The target is a cyclic nucleotide-binding domain-containing protein from Verrucomicrobiota.

Target sequence: MTEKVPTTEEFRAGNVIIRQGDHGRAFYVLEKGAVEVVKDDVVLNVLMFPGTIFGEVSAILGKPRTSCVRARMPTTVTKYEGIDLEALVSQHPEIAVKMLETLAGRLEHTTQKLTDSL

Starting binder sequence: NKELDIIKEQTQDNREVVRKMMKVVVKYFGPGWKPFFQSLLKDADLIDSLRIKVQEKIDAANN

Structure prediction before any mutation:
């Protein structure tokens, strides 16, 4: 599933990278710029650190995109077509580690948001 | 509350991904990674427990 060559894509501010409801299976690495994660018109997060991964959850779970991701400013990403977790962990552990770091940060972030709403 | 429901759904999906990754990471990198994943999942369970307590308080206030 990671045998396709990843591609570099560039987006202008306001461009949609992932459309909520689509069935794409790509995941992305943020190289430069910033993106917003939006679900049902609620901004859930702004991703701005190089190396941050997005789009992996729906790709791994095999579900339609649960949120929209759009460029907040001129943004460069690396696009990976599809994902096979066993191949990713065994053949590209450096990407797997970055994905774990991203997931840990997201769980911490959503934990803090839920705690703050109490 | 729409925002809290969205965050809860996202947290459930993130937990499922963590479980899937735990199985594969432990297989290829060894069981030393298990506590890391268990810690991530434990924090998410804490959030669910706190949400239940808040809902109980809201229900009591509406009596």
């Amino acid at each position: 599933m990671t045998e396709k060559v990843p591609t570099t894509e560039e987006f202008r501010a306001g461009n949609v990278i992932i459309r909520q409801g689509d069935h794409g299976r790509a995941f992305y690495v943020l190289e430069k710029g910033a993106v917003e994660v939006v679900k049902d018109d609620v901004v859930l997060n702004v991703l701005m650190f190089p190396g941050t991964i997005f789009g992996e959850v729906s790709a791994i779970l095999g579900k339609p995109r649960t949120s929209c991701v759009r460029a907040r400013m001129p943004t460069t990403v690396t696009k990976y077509e599809g994902i096979d977790l066993e191949a990713l962990v065994s053949q590209h552990p450096e990407i797997a580690v970055k994905m774990l770091e991203t997931l840990a940060g997201r769980l911490e972030h959503t934990t803090q948001k839920l705690t703050d709403s109490l | 509350n729409k925002e809290l429901d969205i965050i809860k759904e996202q947290t459930q999906d993130n937990r499922e991904v963590v479980r899937k990754m735990m199985k594969v990471v432990v297989k290829y990198f060894g069981p030393g990674w298990k506590p890391f994943f268990q810690s991530l999942l434990k924090d998410a369970d804490l959030i669910d427990s706190l949400r239940i307590k808040v809902q109980e308080k809201i229900d009591a206030a509406n009596n």

Every structure and effect described here comes from computer prediction, not measurement.

## Trial 1: E16K

True or false: the binder with E16K and the parent (the best design so far) are predicted to bind about equally?

Result: True. In the binder's first helix, both glutamate and lysine rest against target L61, and binder Q10 gains a contact with target L44. Reversing the charge matters little, perhaps because leucine has no charge to complement. The starting design remains the parent.

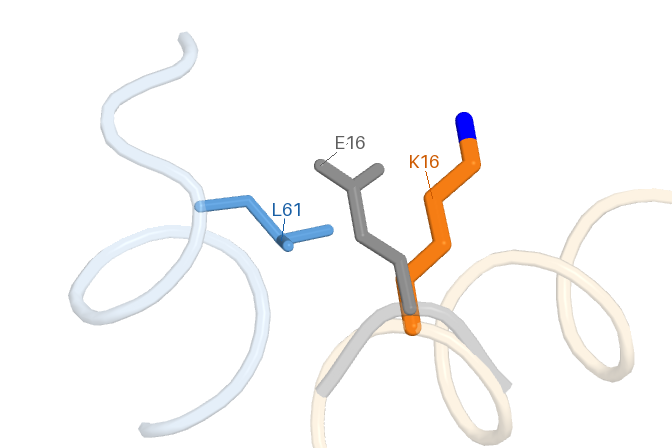
E16K beside target L61, with the old side chain in gray, the new one in orange and target residues in blue. The close-ups each come from a single predicted structure, whose polar contacts are dashed; the text counts only contacts that most of the models share.

## Trial 2: E16A

How does the E16A variant fare against the parent?

Result: About equally, in the prediction. Even alanine reaches target L61, suggesting that this contact needs little side chain. Elsewhere, binder R51 meets target L118. The substitution is not kept.

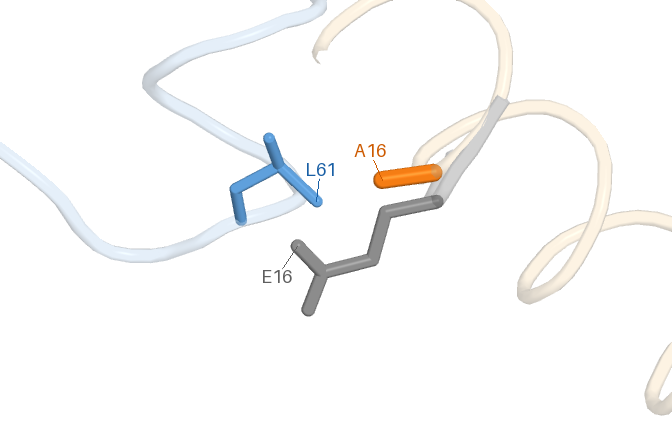
E16A beside target L61.

## Trial 3: N14D

Does N14D help or harm predicted binding?

Result: It helps. Asparagine at this first-helix position lies against target L107. Aspartate keeps that contact, adds target L103 and forms a salt bridge with target R106. Binder Q10 also meets R106, and binder R51 meets target L118.

Aspartate is nearly the same shape as asparagine, so the new charge pair is the likely benefit, apparently outweighing the nearby negative charge of target E56. The N14D variant becomes the parent.

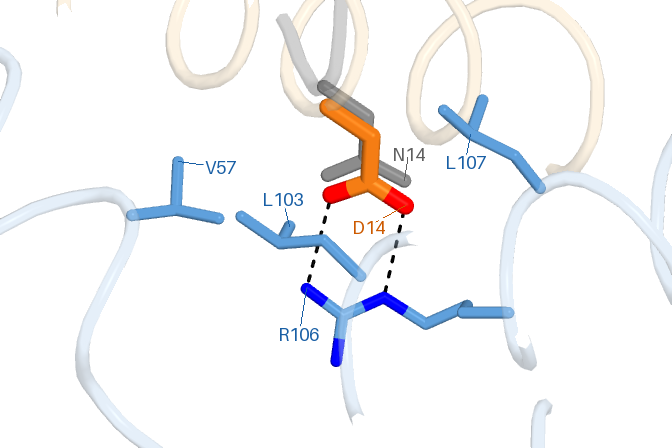
N14D among target V57, L103, R106 and L107.

## Trial 4: M21F

Does M21F make the binder stick better to the target?

Result: No, predicted binding stays roughly where it was. Binder M21, in the first helix, sits in a hydrophobic patch formed by target L85, M99 and L100. Phenylalanine keeps these neighbours and also reaches target V89, A96 and L103. The patch seems to have room for a ring, but the wider contact brings no gain, and M21 stays.

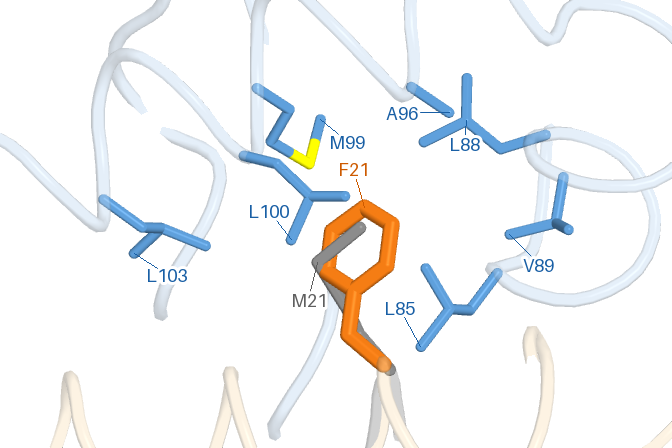
M21F among target L85, V89, A96, M99, L100 and L103.

## Trial 5: K20S

Is K20S worth making?

Result: Probably not; binding is predicted to fall sharply. In the parent, binder K20 leans from the first helix onto target L61. The serine variant cannot be placed reliably on the target, so its contacts are unknown. Lysine's hydrocarbon stem may cover a nonpolar surface that small, polar serine cannot. The parent is unchanged.

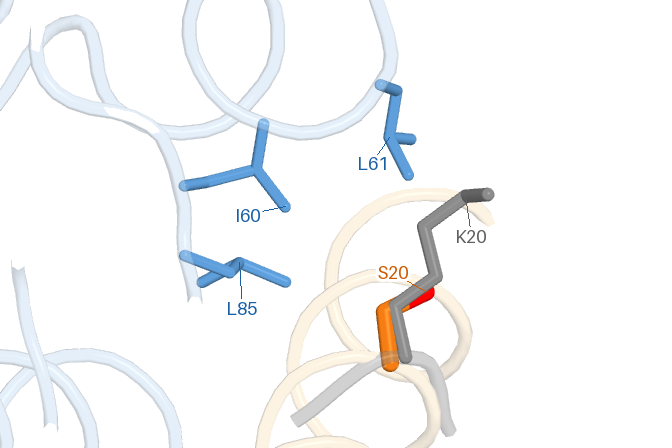
K20S with target I60, L61 and L85.

## Trial 6: I47V

What does I47V do to complex formation?

Result: It is predicted to leave it essentially unaffected. From the binder's second helix, isoleucine and valine both touch target T111, L114 and T115. Valine is a carbon smaller but still branched and nonpolar, which appears sufficient. I47 is retained.

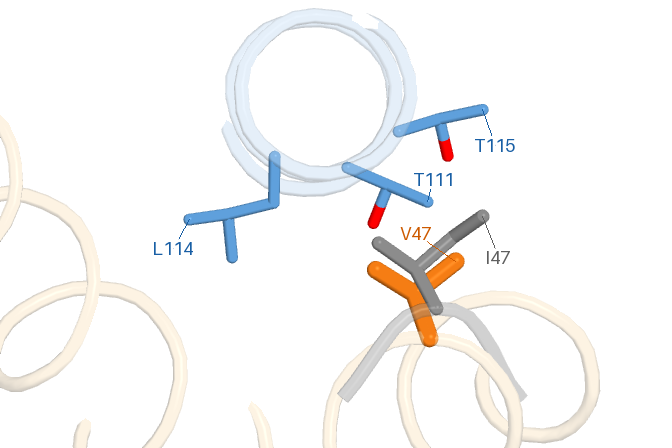
I47V against target T111, L114 and T115.

## Trial 7: K20V

True or false: the K20V variant and the parent are predicted to bind about equally?

Result: True. Valine touches target I60 where lysine touches L61. Binder F29 gains target V97, while binder K2 loses its packing against target V42 and binder D13 moves off L61.

Since valine is tolerated and serine is not, position 20 seems to need nonpolar carbon more than positive charge. The parent keeps K20.

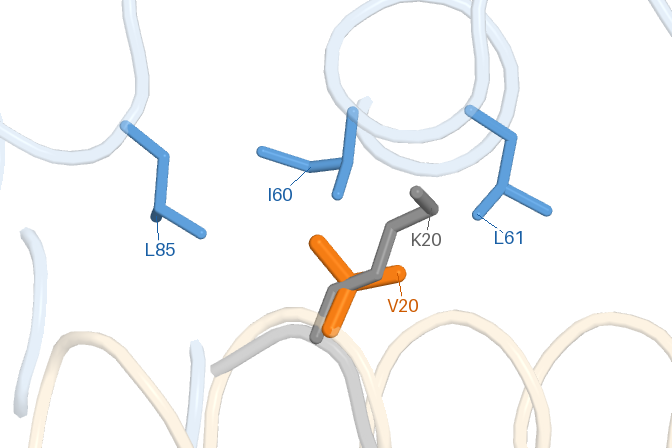
K20V with target I60, L61 and L85.

## Trial 8: M21H

How does the M21H variant compare with the parent?

Result: It is predicted to fare far worse. No dependable arrangement of the complex emerges to compare with methionine's fit against target L85, M99 and L100. Phenylalanine is accepted here, so ring size is an unlikely cause. More plausibly, histidine's polar nitrogens are costly to bury in a hydrophobic patch. The substitution is discarded.

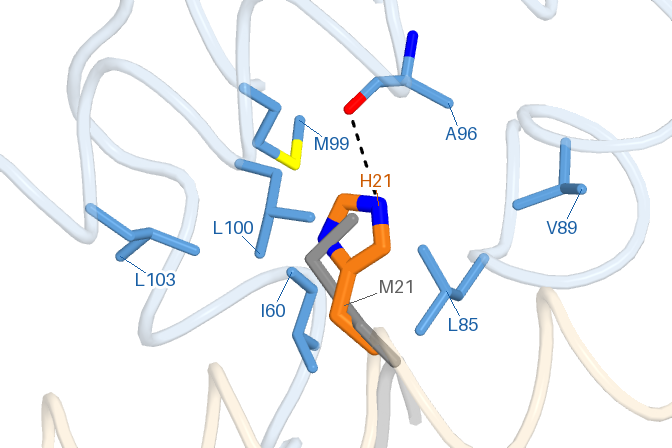
M21H among target I60, L85, V89, M99, L100 and L103.

## Trial 9: E3Y

Does E3Y help or harm predicted binding?

Result: Neither, really. Near the start of the first helix, binder E3 touches target V42 and forms a salt bridge with target K113. Tyrosine keeps the V42 contact, lies along K113 and hydrogen-bonds to it. One favourable interaction may simply replace another. E3 stays.

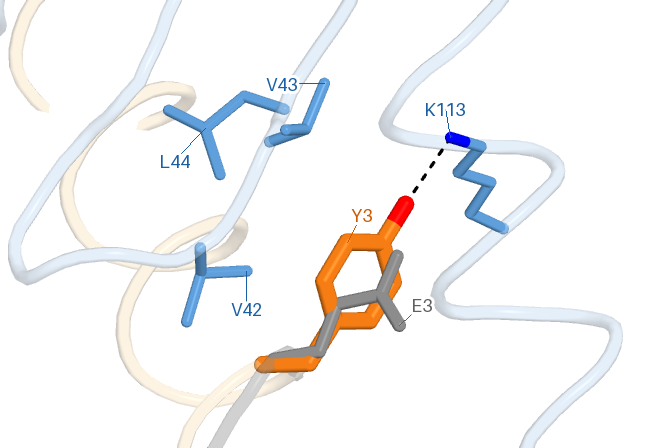
E3Y beside target V42, L44 and K113.

## Trial 10: M21I

Does M21I give a tighter hold on the target?

Result: No, it makes predicted binding worse. Isoleucine meets the same target residues as methionine: L85, M99 and L100. Far along the helix, binder K2 loses both its hydrogen bond to the backbone of target D40 and its contact with target V42.

The local contacts do not explain the decline. Isoleucine branches close to the backbone, unlike methionine and phenylalanine, and may fit less comfortably despite being hydrophobic. M21 is retained.

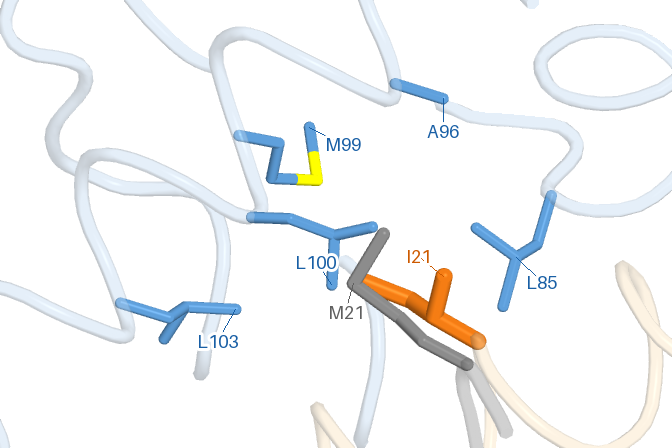
M21I among target L85, A96, M99, L100 and L103.

## Trial 11: E16D

Is E16D worth making?

Result: Not for binding; no real change is expected. The shorter acid still touches target L61, and binder K20 gains target I60. Binder K2 comes away from target V42, binder D13 leaves L61, and binder E3 loses its salt bridge to target K113, which suggests that this bridge is dispensable. The parent stands.

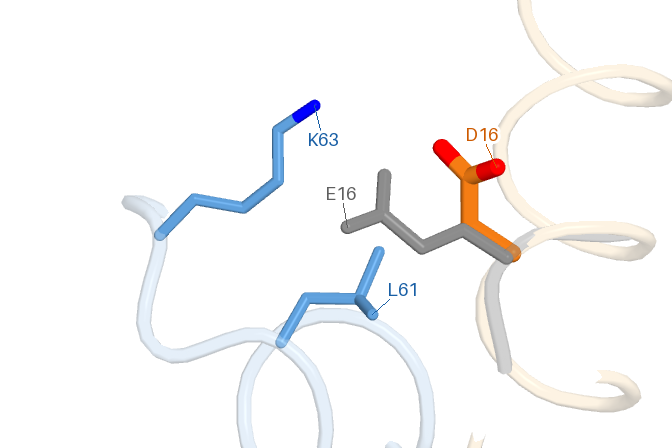
E16D near target L61 and K63.

## Trial 12: E16R

What does E16R do to complex formation?

Result: It is predicted to make little difference. Arginine rests on target L61 as glutamate does, and binder K20 again picks up target I60. With acidic, basic and small side chains all performing alike, position 16 appears to contribute little. E16 stays.

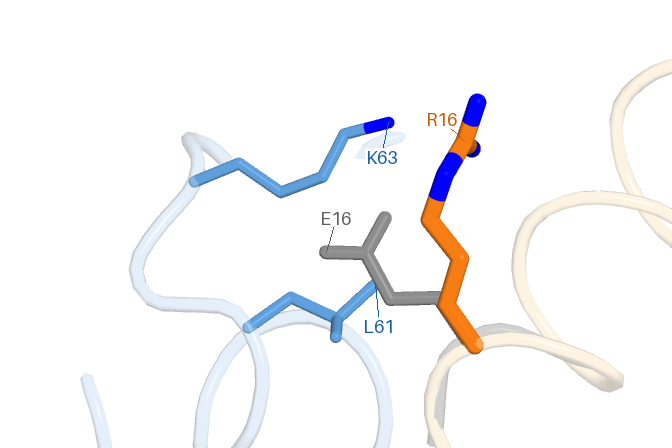
E16R near target L61 and K63.

## Trial 13: T11Y

True or false: the T11Y variant and the parent are predicted to bind about equally?

Result: True. Binder T11, in the first helix, hydrogen-bonds to target T110. Tyrosine gives up that bond and lies against target L114 instead. The new nonpolar contact may offset the loss, or neither interaction may matter much. The substitution is not carried forward.

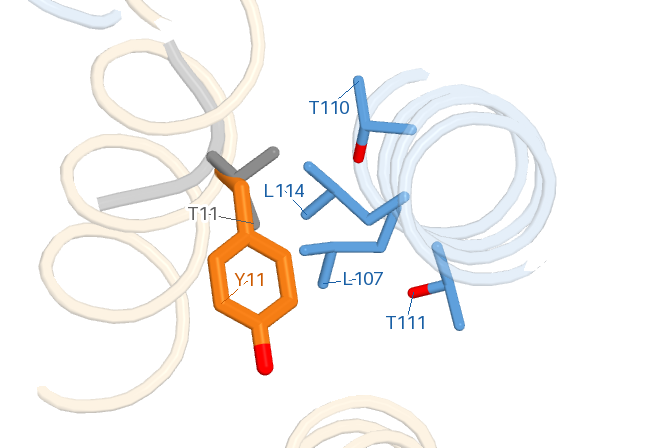
T11Y with target L107, T110, T111 and L114.

## Trial 14: V24R

How does the V24R variant fare against the parent?

Result: Worse, in the prediction. Binder V24, late in the first helix, nestles against target L85, E86 and V89. Arginine keeps these contacts and adds a salt bridge to E86, while binder R15 gains target L107. However, binder K27 loses its own salt bridge to E86, binder Y28 loses its hydrogen bond to E86, and binder F37 leaves target L100.

Arginine appears to compete for a partner that is already engaged, and its charge may suit the nonpolar neighbours poorly. V24 stays.

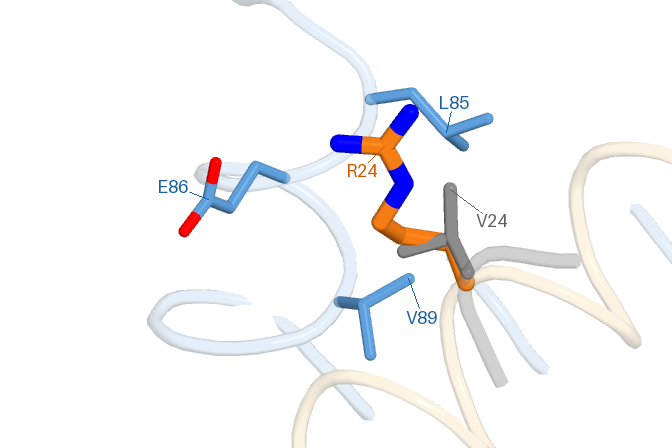
V24R against target L85, E86 and V89.

## Trial 15: R51H

Does R51H help or harm predicted binding?

Result: Neither. Binder R51, in the second helix, touches target L118. Histidine keeps that contact, packs against target L114 and hydrogen-bonds to both the L114 backbone and target S117. Binder K20 also gains target I60. The added bonds near the end of the target chain may do little more than replace bonds to water. The parent is unchanged.

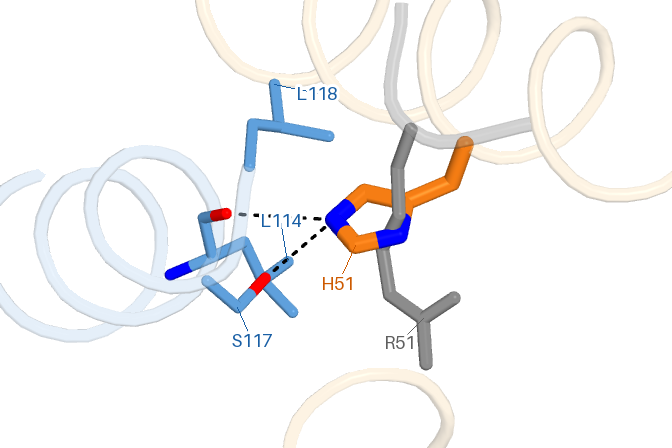
R51H with target L114, S117 and L118.

## Trial 16: Q55E

Does Q55E make the binder stick better to the target?

Result: Yes, it improves predicted binding greatly. Neither glutamine nor glutamate at this second-helix position makes lasting contact with the target, so direct contacts do not explain the gain.

Elsewhere, binder Q10 takes over from binder T11 in hydrogen-bonding to target T110. Binder K20 gains target I60, binder D43 gains target L107, and binder L4 leaves target S117. Binder D14 also no longer sits close to the like charge of target E56. The added negative charge might subtly alter how the helices settle, but this is conjecture. The Q55E variant becomes the parent.

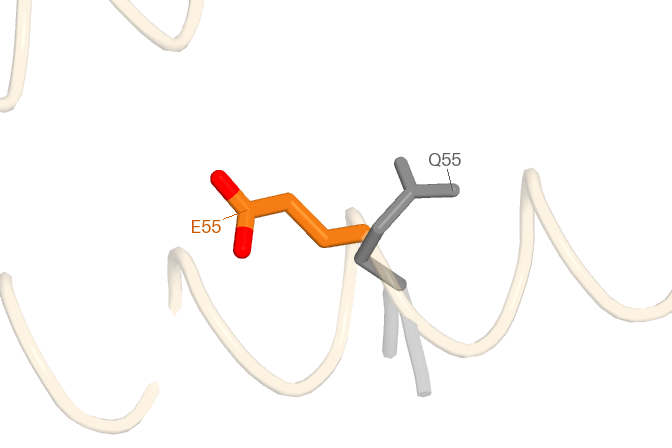
Q55E with the old binder laid onto the new pose, and no target residue close enough to be drawn.

## The final design

The best design carries N14D and Q55E. It is predicted to bind far better than the starting design, with a confidently modelled interface.

Final binder sequence: NKELDIIKEQTQDDREVVRKMMKVVVKYFGPGWKPFFQSLLKDADLIDSLRIKVEEKIDAANN

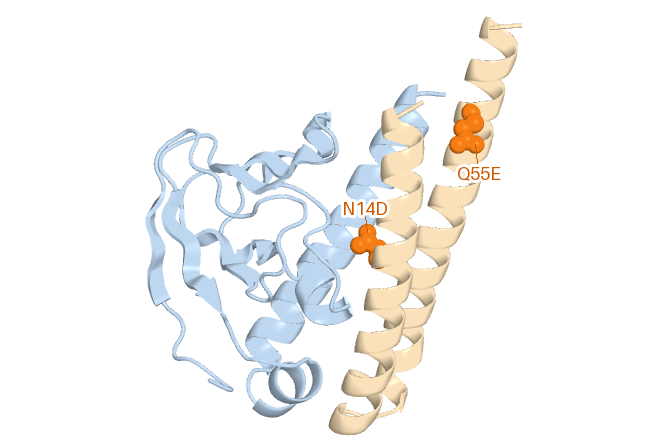
The whole final complex, with the target in pale blue, the binder in pale orange and side chains that differ from the start as orange spheres.

## What this target wants from a binder

The predictions favor a hydrophobic centre. Binder position 21, facing target L85, M99 and L100, suits methionine or phenylalanine. Position 20, beside target I60 and L61, appears to need the nonpolar carbon of lysine or valine. Position 24 does better with valine than arginine, leaving target E86 available to binder K27. Isoleucine or valine serves at position 47, against target L114. Binder I6, I7, V17, Y28, F29, F37, L40 and V54 extend the modelled packing, though none is varied here.

Among charges, the predictions favor aspartate at binder position 14, paired with target R106, and glutamate at position 55, for reasons that remain unclear. Binder E9 and D13 form untested salt bridges with target K39 and K63. Binder positions 3, 11, 16 and 51 tolerate the alternatives tried without benefiting from them.

The predictions argue most strongly against serine at binder position 20 and histidine at 21, and also against isoleucine at 21 and arginine at 24. Extra contacts alone are no sign of better predicted binding, especially when they displace existing ones.